The target is an XRE family transcriptional regulator from Burkholderiaceae.

Target sequence: MERSTRNPVLVAFGATVRRLRKERSLSQEAFGDLCGIDRSYMGGIERGEHNLALINIMKIVQALGIQPSEFFRYLDDKYKEE

Starting antibody Fv, numbered sequentially along each chain: VH: QVQLVQSGAEVKKPGASVKVSCKASGYTFTDNDMHWVRQAPGQGLEYMGWIDENERDTNYAQKFQGRVTMTRDTSISTVYMEVRRLRSDDTAVYYCATNDKDSFVWGQGTLVTVSS VL: DIVMTQSPSSLSASVGDRVTITCRASQNLYLLLHWYQHEPGKAPKLLIYAADRLAGGVTSRFSGSGSGTDFTLTISTLQPEDFATYYCLQMLKAPKTFGGGTKVDIK

Predicted starting complex, target first:
């Protein structure tokens, strides 16, 4: 796991996930469980440390209870900030 | 482990304000949102709102918009919830709460009594 | 606001009974509904998160089911310590809203 590598897309993705998870009052552990993703991996995702396969991205979006198009609108906003 | 300790009970007159504190320990304060919920005597739980621990966002239920202010002091890991222009129907136990892994940790509650 | 309709408002049951409590949302929540137990004089306790996930330290006598607009909390074998009021809480949209509560009295 490349913890020191910072890709702007992954940072924006992680920040978007963190914001939307927090708005739903879910801890990283509870959210990872809901997504079917290991909780320790979730922390790295939110810090922009992991390049996820599409399948895992869709698990996250589904757990957030929103459409993929809506998720990517949030991501667009965060990516412009980064 | 996560702990939330609230300030003590308050007795207020109608028209006054109350400010309840909630001190957090056992986690990185800036990683969570602090939620506030109240329960009036004989009533169910009522969600009041939340504050982002980095002070960027607050969200208040419409009923409380304009009367409630949530603030934080990160140097002492404390969130404050203030209700202004108190009415007798604001008498309730007020709780703060935050996430802890796959659970939700609550403060002990603060009774606020509003009586003439 | 999302309206949460919880039923029944109260019930009486004997130790050992199976108890079922329902919650209906005014709009699709997907799985974003939590169940809380509240005893007078104590802080609320999270039982079930995200519709059917058992919270840490909670006995497996509690289970949740449902999605969308209809959700159920089940206590498989009621125990004396289960005397409390139970609430659903929707976590999809602000403001987060509780159901009206179900008071469970143990005979």
């Amino acid at each position: 796991m490349e913890r020191s590598t910072r890709n702007p897309v992954l940072v924006a993705f992680g920040a978007t996930v963190r914001r939307l998870r927090k708005e739903r009052s879910l801890s990283q552990e509870a959210f990872g469980d809901l997504c079917g993703i290991d909780r320790s991996y979730m922390g790295g995702i939110e810090r922009g440390e992991h390049n996820l396969a599409l399948i895992n991205i869709m698990k996250i979006v589904q757990a957030l209870g929103i459409q993929p198009s809506e998720f990517f609108r949030y991501l667009d906003d965060k990516y412009k900030e980064e | 482990q996560v702990q939330l300790v609230q300030s003590g009970a308050e007795v207020k007159k109608p028209g006054a304000s109350v400010k309840v504190s909630c001190k957090a320990s056992g986690y990185t304060f800036t990683d969570n949102d602090m939620h506030w919920v109240r329960q009036a005597p004989g009533q169910g739980l009522e969600y009041m709102g939340w504050i982002d621990e980095n002070e960027r966002d607050t969200n208040y239920a419409q009923k409380f918009q304009g009367r409630v202010t949530m603030t934080r002091d990160t140097s002492i890991s404390t969130v404050y919830m203030e209700v202004r222009r108190l009415r007798s129907d604001d008498t309730a136990v007020y709780y703060c709460a935050t996430n802890d892994k796959d659970s939700f940790v609550w403060g002990q509650g603060t009774l606020v009594t509003v009586s003439s | 606001d999302i309206v949460m309709t919880q039923s029944p408002s109260s019930l009486s049951a004997s130790v050992g009974d199976r108890v079922t409590i329902t919650c209906r949302a005014s709009q699709n929540l997907y799985l974003l509904l939590h169940w809380y137990q509240h005893e007078p004089g104590k802080a609320p306790k999270l039982l079930i998160y995200a519709a059917d996930r058992l919270a840490g330290g909670v006995t497996s006598r509690f289970s949740g089911s449902g999605s969308g607009t209809d959700f159920t909390l089940t206590i498989s074998t009621l125990q004396p310590e289960d005397f409390a009021t139970y609430y659903c809480l929707q976590m999809l949209k602000a403001p987060k809203t509780f159901g009206g509560g179900t008071k469970v009295d143990i005979k």

Every structure described here, and every gain, loss or tie, was computed rather than measured.

## Mutant 1

VH Asp31→Ser, in CDR-H1, was predicted to leave stability about the same. The aspartate had only grazed target Arg18 and Lys22, and serine made no lasting contact, so little was lost. The starting design remained the running best.

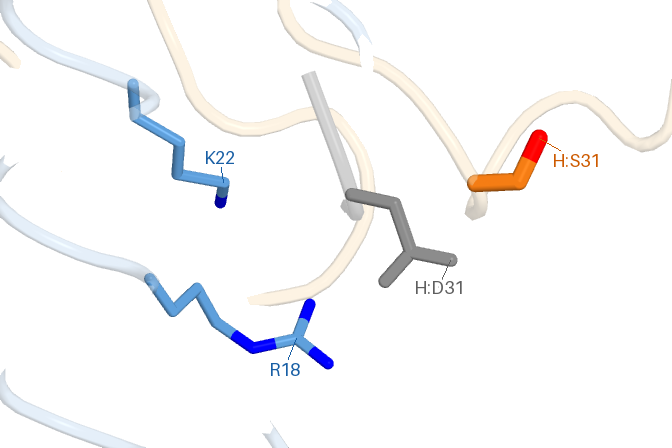
VH Asp31→Ser beside target Arg18 and Lys22, with the old side chain gray, the new one orange and target residues blue. These views use one predicted model apiece and draw its polar contacts as dashes; a bond that most other predictions lack is treated as absent in the text.

## Mutant 2

VH Asn32→Asp and VH Asp33→Asn were together predicted to stabilize the complex, and this mutant became the running best. VH residue 33 stayed against target Lys22 but traded its salt bridge for a hydrogen bond to that lysine's backbone. VH Asp32 brushed target Arg21 as well as Lys22. Moving the charge along CDR-H1 may have suited this basic patch, though neither edit was tested alone.

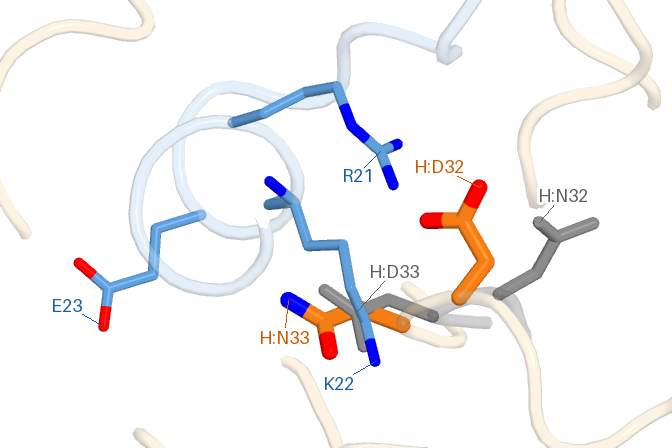
VH Asn32→Asp and Asp33→Asn near target Arg21, Lys22 and Glu23.

## Mutant 3

VH Asn54→Glu, in CDR-H2, was expected to give a stronger binder and was kept. The asparagine had no persistent contact, whereas the longer, negatively charged glutamate formed salt bridges with target Arg18 and Lys22. Nearby, the backbones of VH Thr30 and Asp31 gained hydrogen bonds to target Arg18 and Arg21, respectively, and VH Asp32 paired with target Arg21.

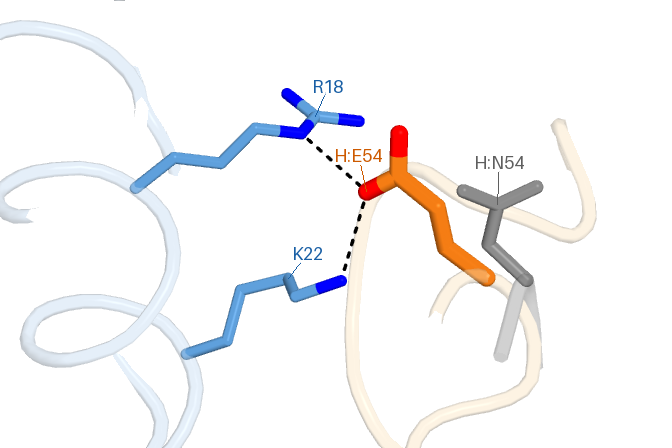
VH Asn54→Glu with target Arg18 and Lys22.

## Mutant 4

VL Ala94→Leu, in CDR-L3, was roughly level by the score and was not kept. Leucine just reached target Glu23, and VL Lys96 gained a hydrogen bond to target Ser25, without evident benefit.

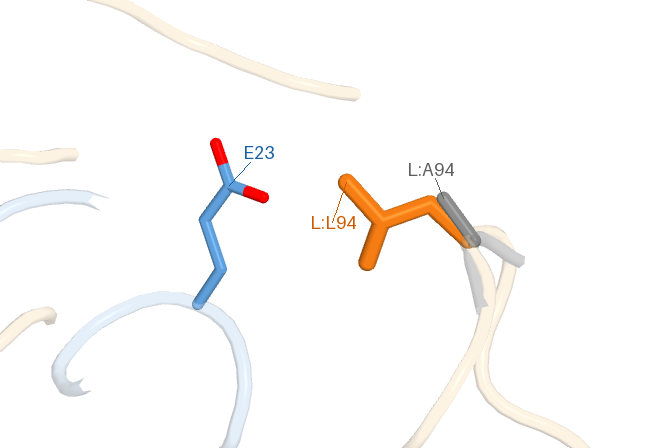
VL Ala94→Leu beside target Glu23.

## Mutant 5

VH Trp50→Val with VL Arg53→Lys was predicted to destabilize the complex. The small valine lost tryptophan's contact with target Glu23. The lysine lay against target Asp33 and Leu34 but lacked arginine's salt bridge and backbone hydrogen bond to that aspartate. The backbone bonds from VH Thr30 and Asp31 also disappeared. Either edit could have been responsible.

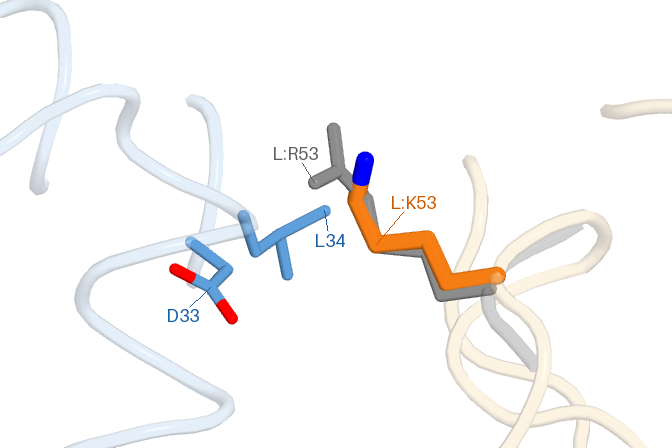
VL Arg53→Lys with target Asp33 and Leu34.

## Mutant 6

The combination of VH Asp57→Val, VH Asp102→Val and VL Met91→Ile was superior by the score and became the running best. In CDR-H3, VH Asp102 had only skimmed target Ser27, while valine settled against target Glu29 and Ala30. Removing a negative charge near that glutamate plausibly helped. VL Ile91 kept methionine's contact with target Arg24 and exchanged target Ser25 for the hydrophobic Leu26, while VH residue 57 lost a faint contact with target Arg19. No single edit could be credited.

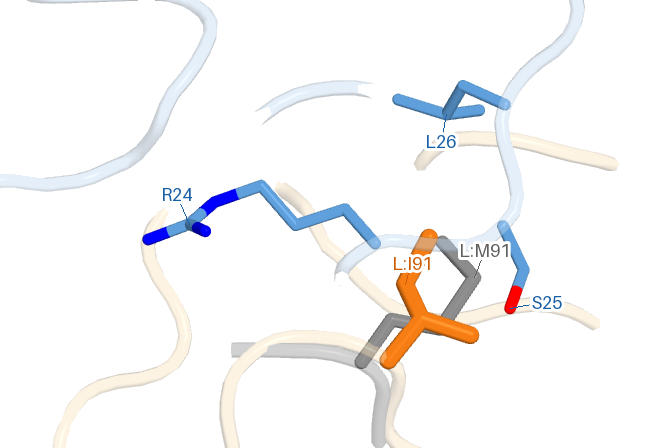
VL Met91→Ile among target Arg24, Ser25 and Leu26.

## Mutant 7

VH Glu53→Pro plus VL Leu31→Ile was expected to make a weaker binder. The edited sites offered little explanation: VH residue 53 still had no steady partner, and VL residue 31 still grazed target Leu34. Elsewhere, VL Leu32 lost target Arg24, while VL Arg53 gained target Leu34. Proline may also have strained CDR-H2.

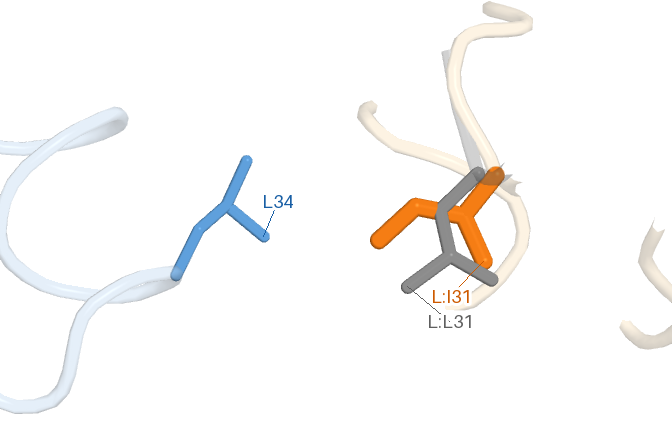
VL Leu31→Ile beside target Leu34.

## Mutant 8

The framework edit VL Tyr49→Lys was predicted to destabilize the complex severely. Tyrosine had rested on target Ala30 and hydrogen-bonded to target Asp33. Lysine formed a salt bridge with that aspartate but left the alanine, and the binding pose shifted, with VH Asn33 losing its hold on target Lys22. A new charge pair was apparently a poor substitute for the aromatic ring and its hydroxyl.

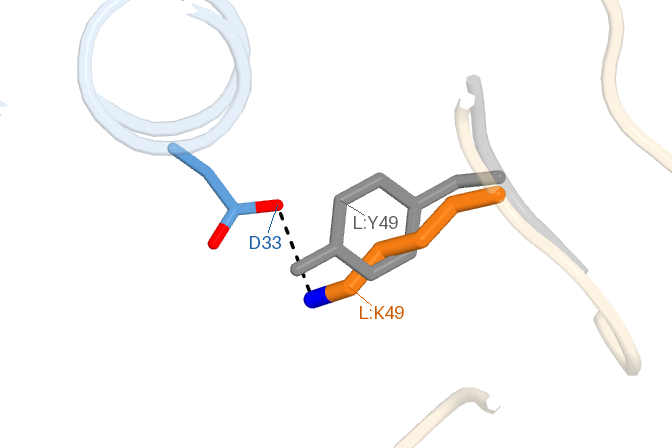
VL Tyr49→Lys near target Asp33, with the old binder laid onto the new pose.

## Mutant 9

VH Asp52→Trp, VL His34→Met and VL Ile91→Trp produced a mutant far inferior by the score. VH Trp52 touched target Lys22 but could not replace aspartate's salt bridge to it. VL Trp91 met target Arg24 and Ser25 but gave up Leu26, and VL residue 34 stayed marginal. Lost charge pairing and added bulk were both plausible causes.

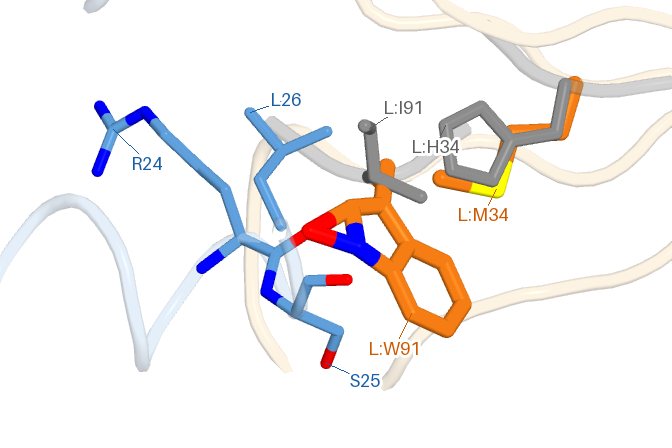
VL Ile91→Trp and His34→Met with target Arg24, Ser25 and Leu26.

## Mutant 10

VH Val102→Lys was predicted to be about neutral, so valine stayed. Lysine retained the contact with target Glu29 and added a salt bridge to target Asp33, but no longer lay against target Ala30. The gain and loss may have cancelled.

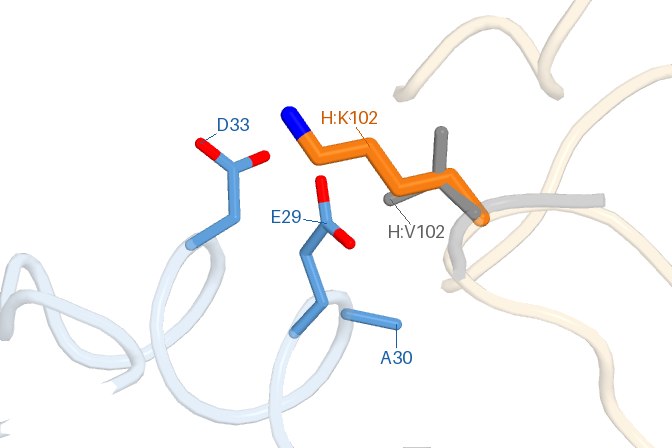
VH Val102→Lys near target Glu29, Ala30 and Asp33.

## Mutant 11

With VH Asp52→Thr, VH Lys101→Arg and VL Arg53→Asn, the design was expected to be a much weaker binder. It could not be placed reliably on the target, so its new contacts were unknown. Previously, VH Asp52 and VL Arg53 had formed salt bridges to target Lys22 and Asp33, respectively, which neutral replacements cannot do. VH Lys101 had engaged target Ser27 and Glu29.

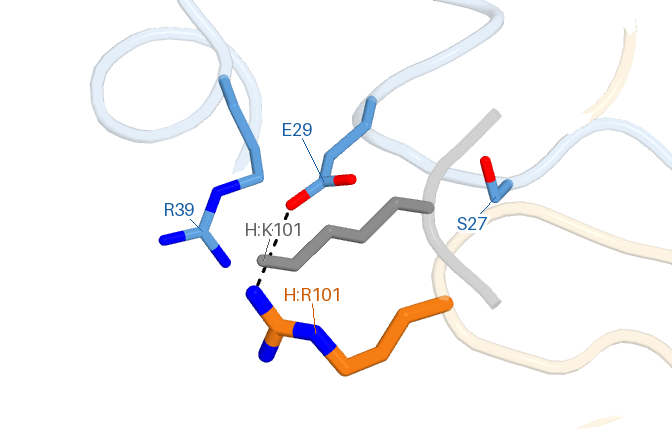
VH Lys101→Arg with target Ser27, Glu29 and Arg39.

## Mutant 12

VL Leu32→Thr and VL Leu92→Pro were predicted to destabilize the complex greatly. The leucines had leaned on target Arg24 and Gly65, respectively. A smaller polar residue and a backbone-restricting proline may have undone that fit, but the modelled arrangement was too uncertain to tell.

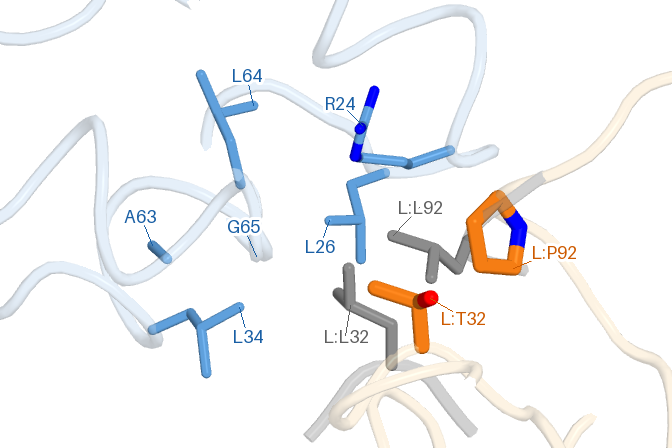
VL Leu32→Thr and Leu92→Pro with target residues including Arg24, Leu26 and Gly65.

## Mutant 13

VH His35→Arg paired with VL Tyr49→Met was far inferior by the score. Arginine kept histidine's contact with target Ser25 and added hydrogen bonds to it and to the backbone of target Lys22. Methionine still covered target Ala30 but lost the hydrogen bond to target Asp33. Backbone hydrogen bonds from VH Lys101 to target Ser27 and from VL Arg53 to target Asp33 also vanished, suggesting that the wider disruption outweighed the gains.

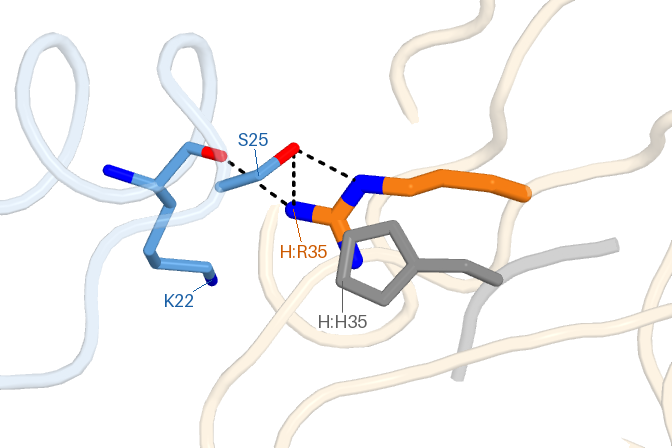
VH His35→Arg beside target Lys22 and Ser25.

## Mutant 14

VL Tyr30→Phe and VL Tyr49→His were expected to yield a weaker binder. The new rings still sat against target Gly65 and Ala30, respectively, but the hydrogen bonds to target Gln67 and Asp33 were gone. This suggested that at least one tyrosine hydroxyl mattered.

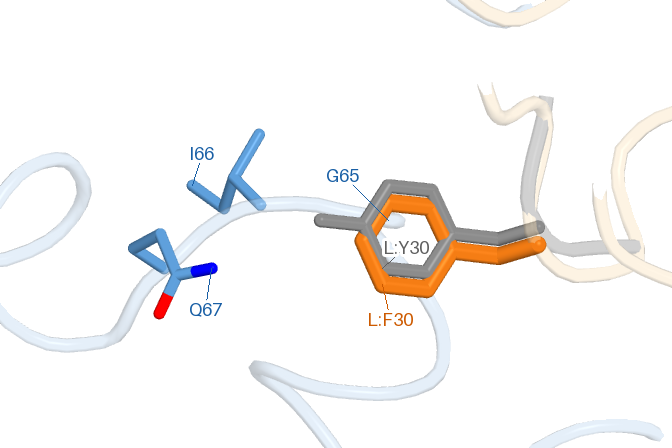
VL Tyr30→Phe near target Gly65, Ile66 and Gln67.

## Mutant 15

Together, VL Tyr30→Ser, VL Tyr49→Asn and VL Leu92→Tyr were inferior by the score. The short serine lost target Gly65 and Gln67, and asparagine kept target Ala30 without bonding to Asp33. VL Tyr92 only skimmed target Gly65, where leucine had fitted closely. Several VH contacts also fell away, and new ones from VL His34 to target Ser25 and Leu26 apparently did not compensate.

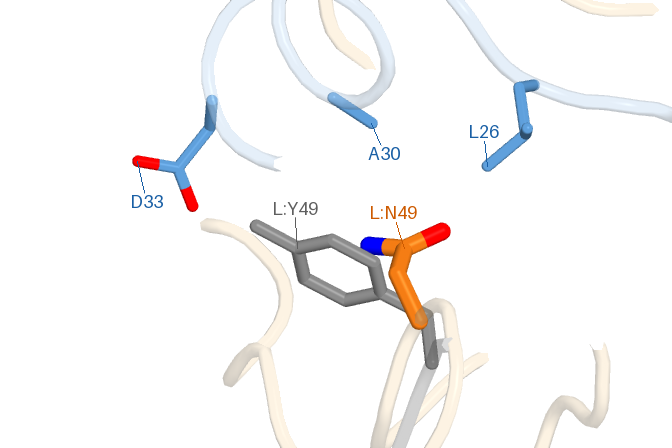
VL Tyr49→Asn with target Leu26, Ala30 and Asp33.

## Mutant 16

VH Glu55→Asn with VH Val102→Lys was predicted to stabilize the complex, and both edits entered the running best. Lysine again exchanged contact with target Ala30 for a salt bridge to target Asp33. Because that edit alone had been neutral, VH Asn55 seemed to make the difference, by itself or in concert with the lysine. Contacts did not explain why, since neither residue at VH 55 steadily touched the target.

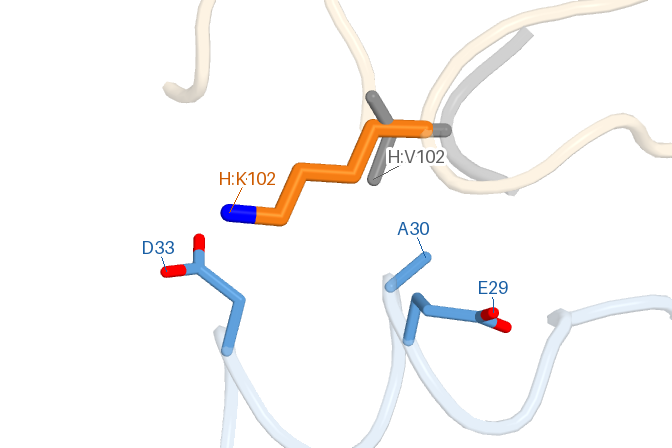
VH Val102→Lys beside target Glu29, Ala30 and Asp33.

## Mutant 17

VH Asn99→Arg, VL Leu31→Phe and VL Leu92→Ile were expected to give a far weaker binder. Arginine preserved the hydrogen bond to the backbone of target Ser25, but lay against that residue instead of Ser27, while VH His35 lost its contact there, perhaps through crowding. VL Phe31 reached target Ala63, VL Ile92 loosened from target Gly65, and VL Tyr49 lost its bond to target Asp33.

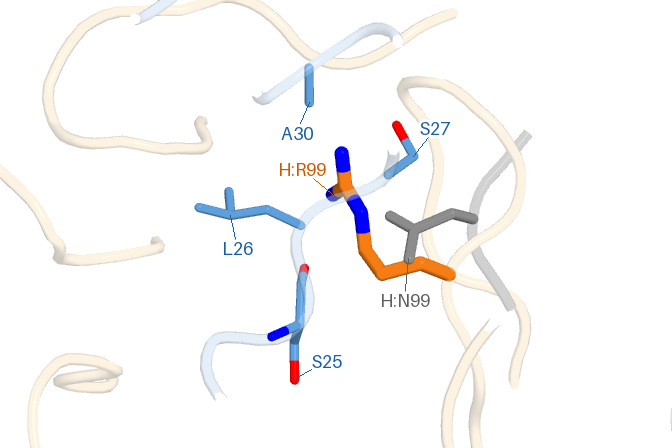
VH Asn99→Arg among target Ser25, Leu26, Ser27 and Ala30.

## The final design

Mutant 16 was the best overall, far superior to the start by the score, with a moderately confident predicted interface. It carried VH Asn32→Asp, Asp33→Asn, Asn54→Glu, Glu55→Asn, Asp57→Val and Asp102→Lys, plus VL Met91→Ile.

Final sequence: VH: QVQLVQSGAEVKKPGASVKVSCKASGYTFTDDNMHWVRQAPGQGLEYMGWIDEENRVTNYAQKFQGRVTMTRDTSISTVYMEVRRLRSDDTAVYYCATNDKKSFVWGQGTLVTVSS VL: DIVMTQSPSSLSASVGDRVTITCRASQNLYLLLHWYQHEPGKAPKLLIYAADRLAGGVTSRFSGSGSGTDFTLTISTLQPEDFATYYCLQILKAPKTFGGGTKVDIK

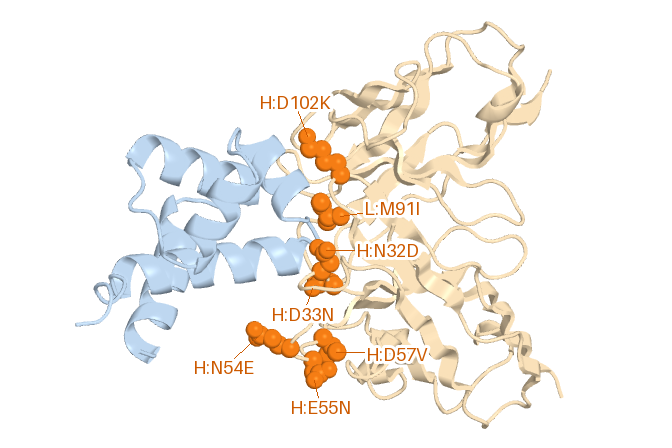
The final complex, with the target pale blue, the binder pale orange and side chains that differ from the start as orange spheres.

## What this target wants

The predictions favored acidic VH residues facing target Arg18 and Lys22, alongside VH Asn33 bonding to that lysine's backbone. The exact partners varied: VH Asp52 and Glu54 made salt bridges earlier, whereas VH Asp31 and Glu53 did so in the final model. Opposite target Glu29 and Asp33, the favored designs had valine or lysine at VH 102 and arginine at VL 53.

Between these patches, target residues 23 to 27 were held by VH His35, Trp50, Asn99 and Lys101 and by VL Lys96, with aliphatic side chains at VL 32 and 91. Tyrosines at VL 30 and 49 supplied both ring contact and hydrogen bonds, and VL Leu92 covered target Gly65.

The predictions argued most consistently against replacing VL Tyr49, since every mutant that did so fell behind. They also disfavored arginine at VH 35 or 99, tryptophan at VL 91, and replacing VH Asp52, VL Arg53 or VL Leu92, although that evidence came only from combined edits.